An arginine in a short loop between two helices stands out on the target, a bacterial DUF4345 domain-containing protein, as a positive charge beside a largely nonpolar stretch.

Target sequence: MDALNQAGALVMIALGGMGLFFPETAARFVSVAPVGKLGKSELRATYGGFFLALGLGCIVLGSPEVYRVIGIAWLGAAIGRTISIAVDRSVSYKNFGGVFFEAAIGGALSV

The starting design is a 75-residue minibinder with two helices: SREEKIAAIGELLTSIANKAATIYALLPDIQEADANSGDEDNKKLDDKLLAELLKLLIEILIHMISATILTIELE

Structure prediction before any mutation:
Amino acid sequence: MDALNQAGALVMIALGGMGLFFPETAARFVSVAPVGKLGKSELRATYGGFFLALGLGCIVLGSPEVYRVIGIAWLGAAIGRTISIAVDRSVSYKNFGGVFFEAAIGGALSV
Amino acid sequence: SREEKIAAIGELLTSIANKAATIYALLPDIQEADANSGDEDNKKLDDKLLAELLKLLIEILIHMISATILTIELE
Repeated sequence: MDALNQAGALVMIALGGMGLFFPETAARFVSVAPVGKLGKSELRATYGGFFLALGLGCIVLGSPEVYRVIGIAWLGAAIGRTISIAVDRSVSYKNFGGVFFEAAIGGALSV
Repeated sequence: SREEKIAAIGELLTSIANKAATIYALLPDIQEADANSGDEDNKKLDDKLLAELLKLLIEILIHMISATILTIELE
């Protein structure tokens, strides 16, 4: 399923671009308030360069194993969000939608 | 067989859609309960509703994983 793999990688590239170049927009999207200038650097690093490099790495290397490892990582995010809904009682349309989104991109990258 | 796997995937997607619809139908009640979550009585009501929603969400996750595995096997 090369098309689904590539679509998942392109989503990661787009998210990484947003985080690297528009950290305030990324912060609002993920509902994370950066603490000072260091917090802004964390957004550019984790939601920016990290996502961008992973997405580009998937496309450049192109092997099913590379895509699958990254897909499993997105499933880990979905599980972590589900745990937060339970433990932190963080119930909202956005949070449930987040679980679906993370599991869906994980599936797309894993196929 | 290939046909059996395609049918199983379809059933999983239908189950996911029904469970998601149930979650979204209950979400307004949860947003209201979450706003009142500092009260012990609200906490008890919130706990029952939260447990029901978590059960549905976990079932959805399991179904999505199963559908992904079946899709991989179709290759």

All structures and binding outcomes described here come from computational prediction, and none has been measured. Each trial applies one or more swaps to the working design, the best variant up to that point.

Trial 1 swaps Tyr24 to Ala and Asp34 to Ser in the binder's first helix, and the modelled complex seems about as tightly bound as before. The swaps remove an aromatic ring and a negative charge. Neither the start nor this variant is placed reliably on the target, so contacts cannot be assigned. The start remains the working design.

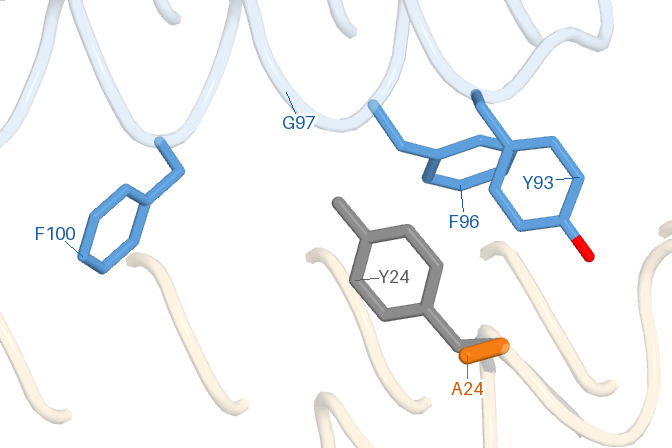
Binder Tyr24 to Ala, with the old side chain gray, the new one orange, and target Tyr93, Phe96, Gly97 and Phe100 blue. These views use one predicted model apiece and draw its polar contacts as dashes; the text follows the consensus of the predictions, so the two can differ.

Trial 2 swaps Gln31 to Phe, and predicted binding is impaired. An aromatic ring replaces a polar amide on the binder's first helix, but the binding geometry is too uncertain to show why this costs anything. Gln31 stays.

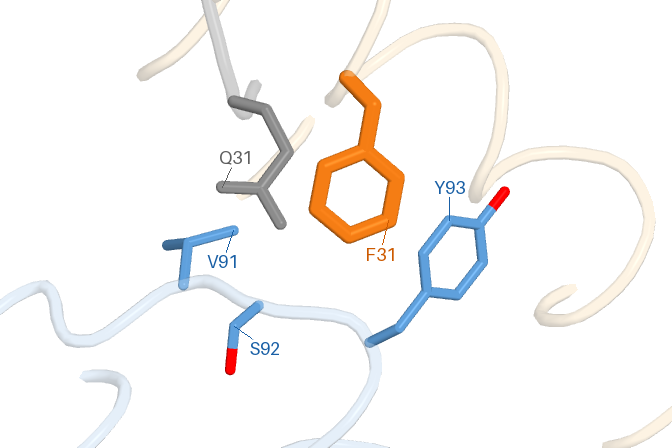
Binder Gln31 to Phe, with target Val91, Ser92 and Tyr93.

Trial 3, Leu27 to Tyr with Glu75 to Asp, brings essentially no predicted change from the working design. One swap enlarges a first-helix side chain and the other shortens the binder's terminal acid. The pose remains unresolved, and neither is kept.

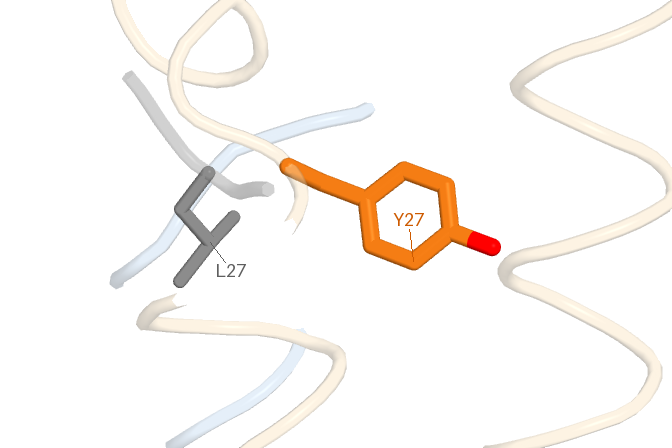
Binder Leu27 to Tyr, with the old binder laid onto the new pose and no target residue near enough to draw.

In trial 4, the binder with Tyr24 to Gln and Leu27 to His is expected to bind about as avidly as the working design. Two positions a helical turn apart become more polar without producing a dependable interface, and the pair is set aside.

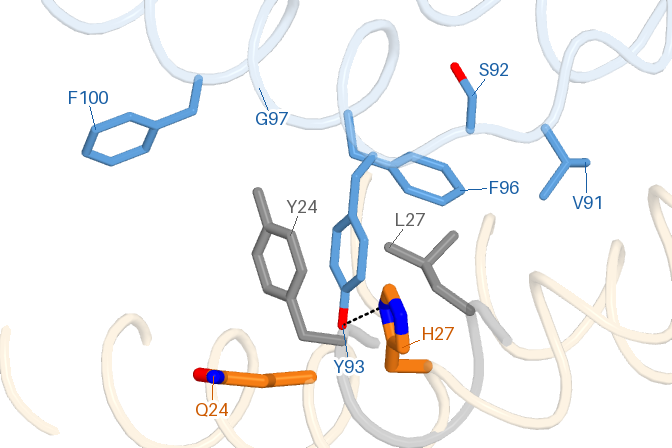
Binder Tyr24 to Gln and Leu27 to His, with target Val91, Tyr93, Phe96 and Phe100.

Trial 5 builds Leu50 to Asn and Thr68 to Tyr into the working design, giving the weaker predicted binder. The binder's second helix loses a nonpolar side chain near one end and gains a bulky ring near the other. No trustworthy contacts explain the result, and both swaps are dropped.

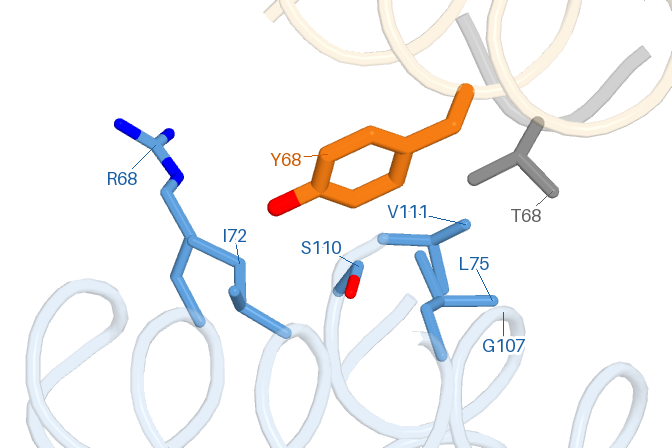
Binder Thr68 to Tyr, with target Arg68, Gly107, Ser110 and Val111.

Trial 6, Tyr24 to Leu with Met64 to Leu, gives a loss in computed affinity. Each binder helix gains a leucine, but with no settled pose the loss cannot be traced to either. The working design is unchanged.

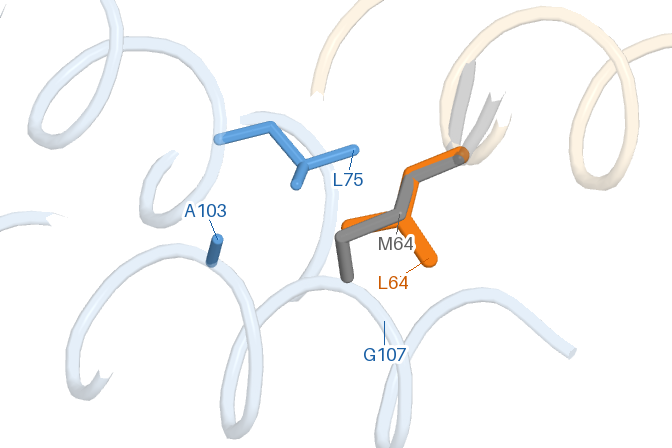
Binder Met64 to Leu, with the old binder laid onto the new pose beside target Leu75, Ala103 and Gly107.

With Leu27 to Asp, Asp46 to Ala and Leu54 to Ser in trial 7, the modelled complex seems more loosely bound. Trading two leucines for small polar residues may cost the binder useful nonpolar surface, although its placement is too doubtful to confirm this. None is retained.

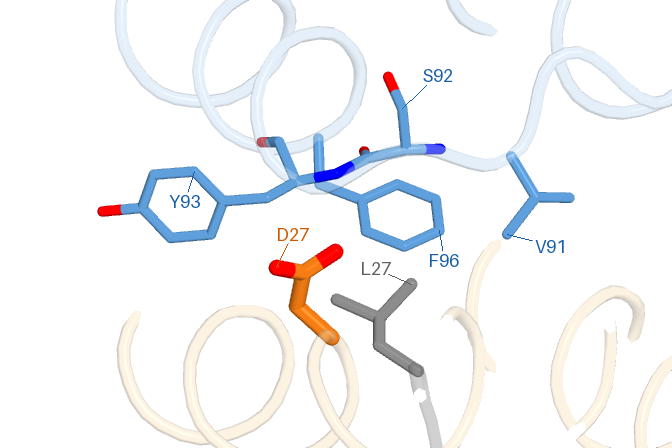
Binder Leu27 to Asp, with target Val91, Ser92, Tyr93 and Phe96.

Under Tyr24 to Val and Leu54 to Phe in trial 8, predicted binding is impaired. Bulk shifts from the binder's first helix to its second, again without an interface firm enough to interpret. The variant is discarded.

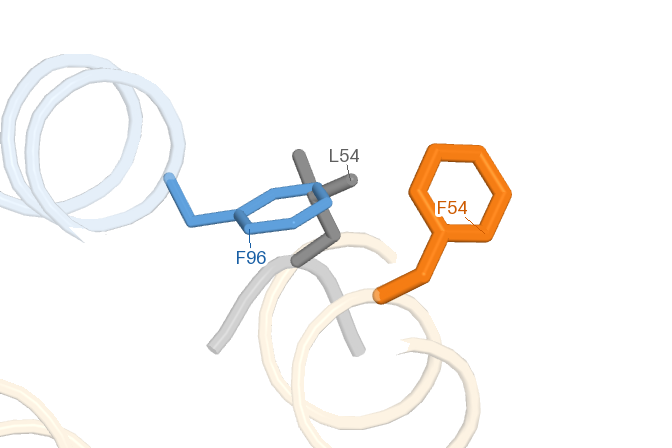
Binder Leu54 to Phe, with the old binder laid onto the new pose beside target Phe96.

Trial 9 combines Ala20 to Leu, Ile58 to Tyr and Leu61 to Val, a predicted regression from the working design. Side-chain volumes change on both binder helices, and the uncertain pose offers no explanation. The start is still the working design.

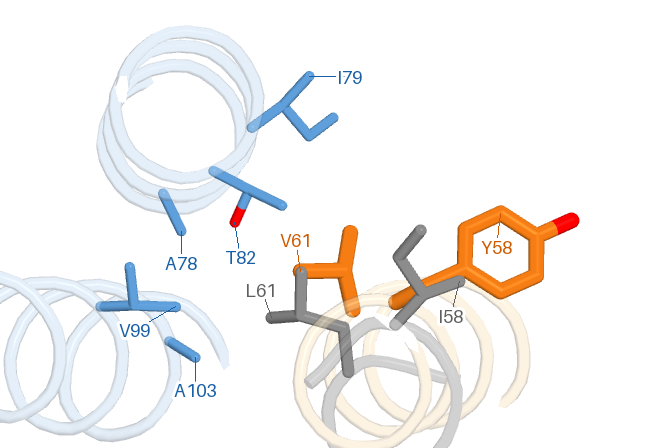
Binder Ile58 to Tyr and Leu61 to Val, with target Ala78, Ile79, Thr82, Val99 and Ala103.

In trial 10, the binder with Ile30 to Phe and Leu57 to Asp is expected to bind far more avidly than the working design. A well-defined pose now appears. On the first helix, binder Phe30 rests against Val91 in the target's loop. On the second, binder Asp57 hydrogen-bonds to target Thr82 and lies against target Phe96 and Val99. A short carboxylate paired with a hydroxyl may fix the binder's position on an otherwise greasy surface, while the ring covers the loop. The two contributions cannot be separated, and both swaps enter the working design.

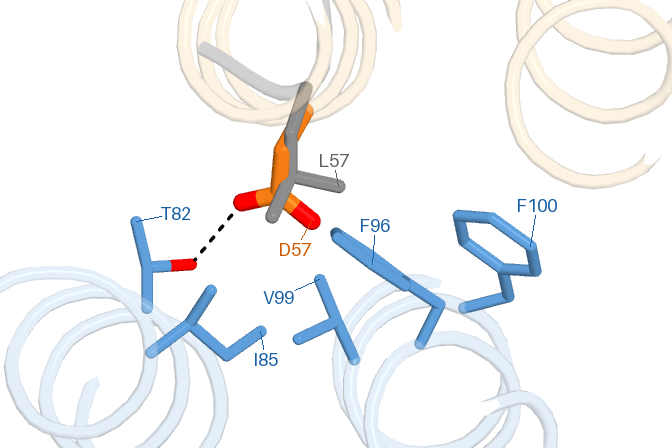
Binder Leu57 to Asp, with target Thr82, Ile85, Phe96, Val99 and Phe100.

Trial 11 builds in Tyr24 to Phe, Leu54 to Val and Thr71 to Val, and the variant is predicted to be neither stronger nor weaker. Binder Tyr24 hydrogen-bonds to the backbone of target Tyr93 and Gly97 and touches target Tyr93, Phe96 and Phe100. Phenylalanine, lacking the hydroxyl, keeps only the packing against Tyr93. Binder Val54 retains target Ala86 but loses Ile85, and binder Val71 meets target Met1 and Val111 as the threonine does. New contacts, such as binder Leu61 with target Thr82, may offset the losses. The swaps are not kept.

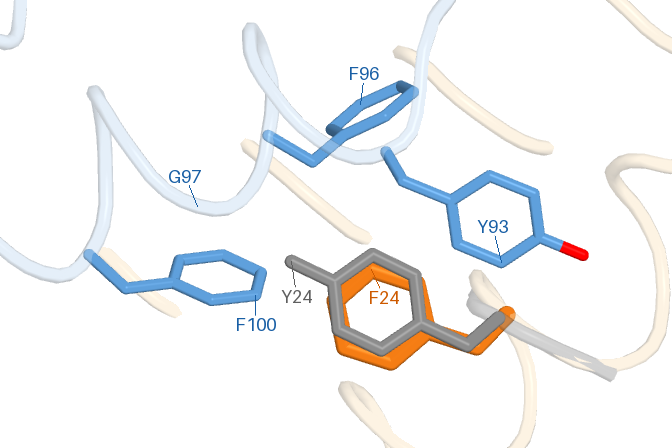
Binder Tyr24 to Phe, with target Tyr93, Phe96, Gly97 and Phe100.

Trial 12, Leu50 to Phe alone, gives no appreciable change in computed affinity. Binder Leu50 lies against target Arg89, and the larger ring also reaches target Ile85, Ala86 and Val91. Elsewhere, target Phe100 loses binder Ala20, Ile23 and Tyr24 while gaining binder Met64. The extra bulk appears to redistribute packing without improving it, and Leu50 stays.

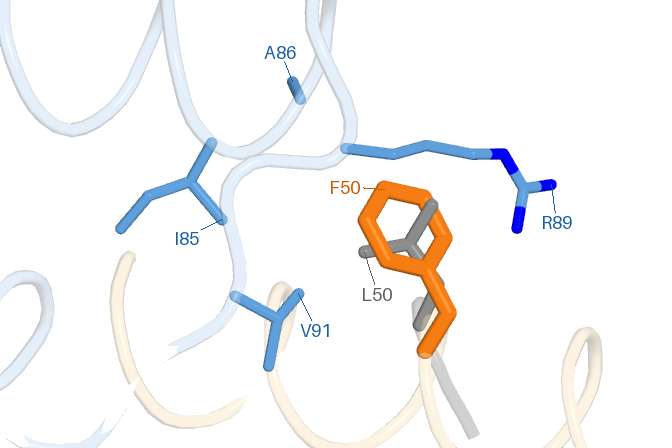
Binder Leu50 to Phe, with target Ile85, Ala86, Arg89 and Val91.

With Leu27 to Ile in trial 13, the modelled complex seems more tightly bound. This first-helix position keeps target Tyr93 and Phe96 and exchanges target Ser92 for Val91, which binder Leu53 now touches too. A few contacts lapse, including binder Tyr24 with target Phe96. Isoleucine matches leucine in size but branches nearer the backbone, so the gain plausibly reflects a better fit to the nonpolar side of the loop. Ile27 is carried forward.

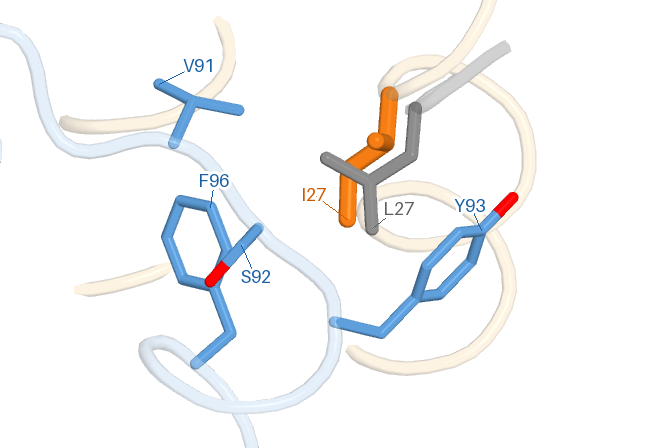
Binder Leu27 to Ile, with target Val91, Ser92, Tyr93 and Phe96.

Under Phe30 to Ile, Leu50 to Phe and Asp57 to His in trial 14, predicted binding is severely impaired. Binder position 30 loses target Val91 and finds no consistent partner, while binder Phe50 adds target Ala86 and Val91 to its Arg89 contact. Binder His57 still hydrogen-bonds to target Thr82 and packs more widely than aspartate, so that bond alone appears insufficient. Since Phe50 is neutral in trial 12, suspicion falls on the loss of Phe30, Asp57 or both. All three swaps are rejected.

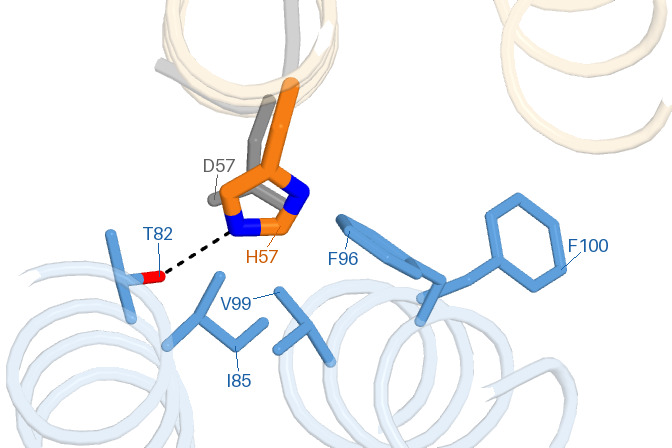
Binder Asp57 to His, with target Thr82, Ile85, Phe96, Val99 and Phe100.

Trial 15, Asp47 to Gly with Leu53 to Ala, is a predicted regression from the working design. The salt bridge from binder Asp47 to target Arg89 disappears, and glycine may also loosen the second helix. Binder Leu53 spans target Val91 and Phe96, whereas alanine only grazes Phe96. Either truncation could account for the decline, and neither is kept.

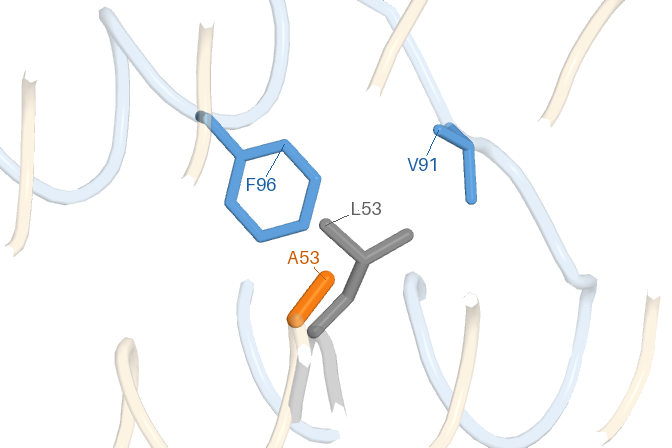
Binder Leu53 to Ala, with target Val91 and Phe96.

In trial 16, the binder with Leu50 to Asp is expected to bind far less avidly than the working design. The aspartate replaces packing against target Arg89 with a salt bridge, and binder Ala20, Ile23 and Tyr24 lose target Phe100. Those same Phe100 contacts vanish without penalty in trial 12, so they are unlikely to be the whole cause. More probably, position 50 needs to be nonpolar: binder Asp46 and Asp47 already pair with the arginine, and another acid would crowd like charges and be costly to strip of water. Leu50 is retained.

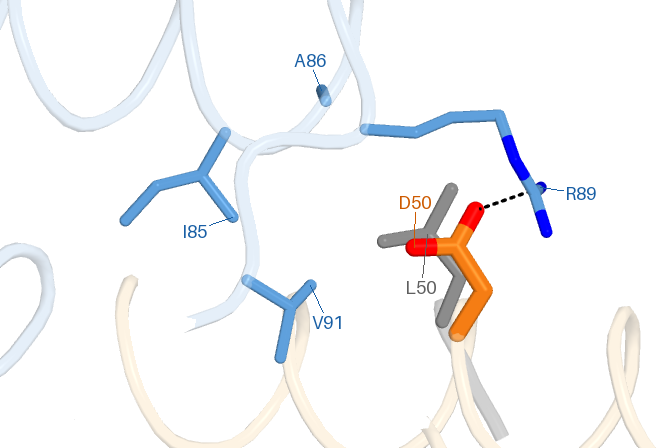
Binder Leu50 to Asp, with target Ile85, Ala86, Arg89 and Val91.

Trial 17 builds Leu54 to Val and Glu75 to Gln into the working design, giving the stronger predicted binder. Both positions touch less than before. Binder Val54 keeps target Ala86 but not Ile85, and the binder's terminal residue goes from resting on target Met1 to brushing Met1 and Val111. However, binder Asp57 gains packing with target Thr82 and Val99, and binder Tyr24 regains target Phe96. A smaller residue at 54 may let the helix settle closer, but Val54 also belongs to the neutral trial 11 and cannot take sole credit. Both swaps are adopted.

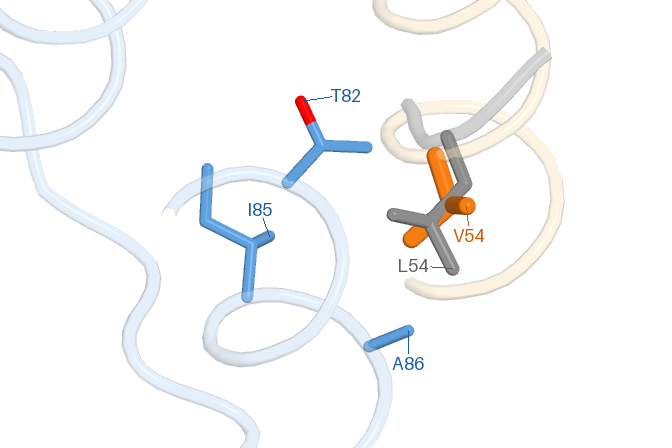
Binder Leu54 to Val, with target Thr82, Ile85 and Ala86.

Trial 18, Tyr24 to Leu with Phe30 to Ile, gives a loss in computed affinity. Binder Leu24 still touches target Tyr93 but gives up the backbone hydrogen bonds and the contacts with target Phe96 and Phe100. Binder Ile30 keeps target Val91 this time. Because trial 11 tolerates similar losses at position 24, a missing aromatic ring at either position may matter more than the missing hydroxyl. The working design stands.

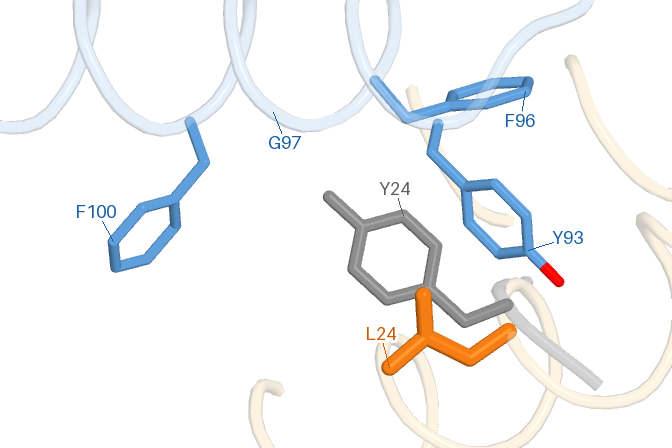
Binder Tyr24 to Leu, with target Tyr93, Phe96, Gly97 and Phe100.

With Ala20 to Ile, Asp34 to Glu and Asp46 to Ala in trial 19, the modelled complex seems more tightly bound. Binder Ile20 offers target Phe100 a larger nonpolar side chain, and binder Ile16 joins that contact as Tyr24 leaves it. Binder Glu34, one methylene longer than aspartate, turns a marginal contact with target Arg89 into a salt bridge, while binder position 46 gives its own up. Binder Gln31 also gains a hydrogen bond to the backbone of target Val91. Holding the arginine from both helices may help, though no swap is isolated here. All three are kept.

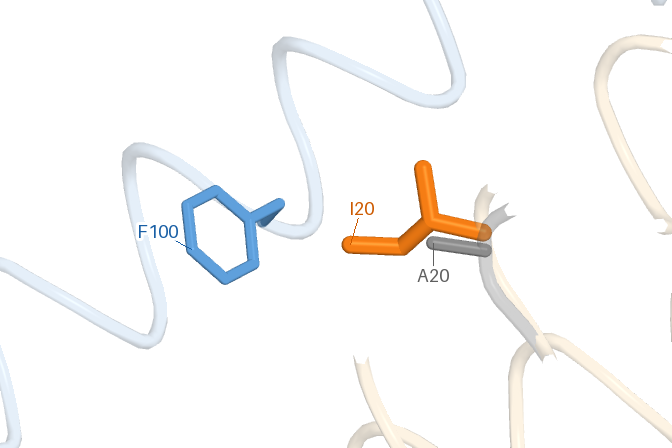
Binder Ala20 to Ile, with target Phe100.

The trial 19 variant is the best of the series, with a confidently modelled interface and far better predicted binding than the start. It carries Ala20 to Ile, Leu27 to Ile, Ile30 to Phe, Asp34 to Glu, Asp46 to Ala, Leu54 to Val, Leu57 to Asp and Glu75 to Gln.

Final sequence: SREEKIAAIGELLTSIANKIATIYALIPDFQEAEANSGDEDNKKLADKLLAELVKLDIEILIHMISATILTIELQ

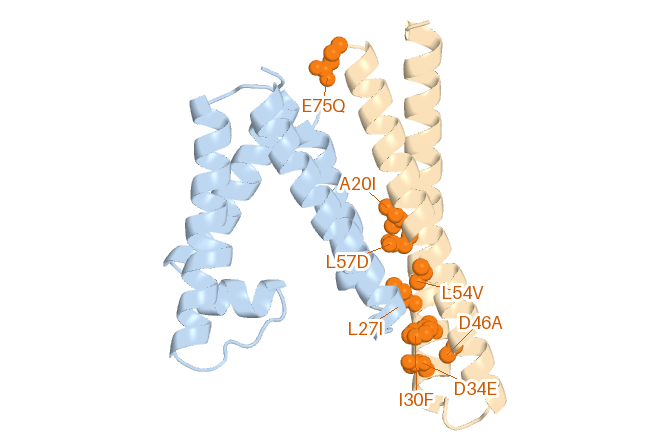
The whole final complex, with the target pale blue, the binder pale orange and the side chains that differ from the start as orange spheres.

Against this target, the predictions favor a mostly nonpolar two-helix face with a few well-placed acids. Binder Phe30 on target Val91 and binder Asp57 at target Thr82 together bring the largest predicted gain. Around them, the favored binder has isoleucine at 27 and leucine at 53 covering target Val91 and Phe96, an aromatic residue at 24 beside target Tyr93, and glutamine at 31 reaching the loop backbone. Binder Ile16, Ile20 and Met64 supply nonpolar cover for target Phe100, and the compact binder Val54 faces target Ala86.

At target Arg89, the predictions favor acids at binder positions 34 and 47 with a nonpolar residue at 50. They disfavor aspartate at 50 even though it forms a salt bridge, and they give no reward for enlarging that leucine to phenylalanine. Combinations that remove binder Phe30, or that truncate binder Asp47 and Leu53 together, are also predicted to weaken binding.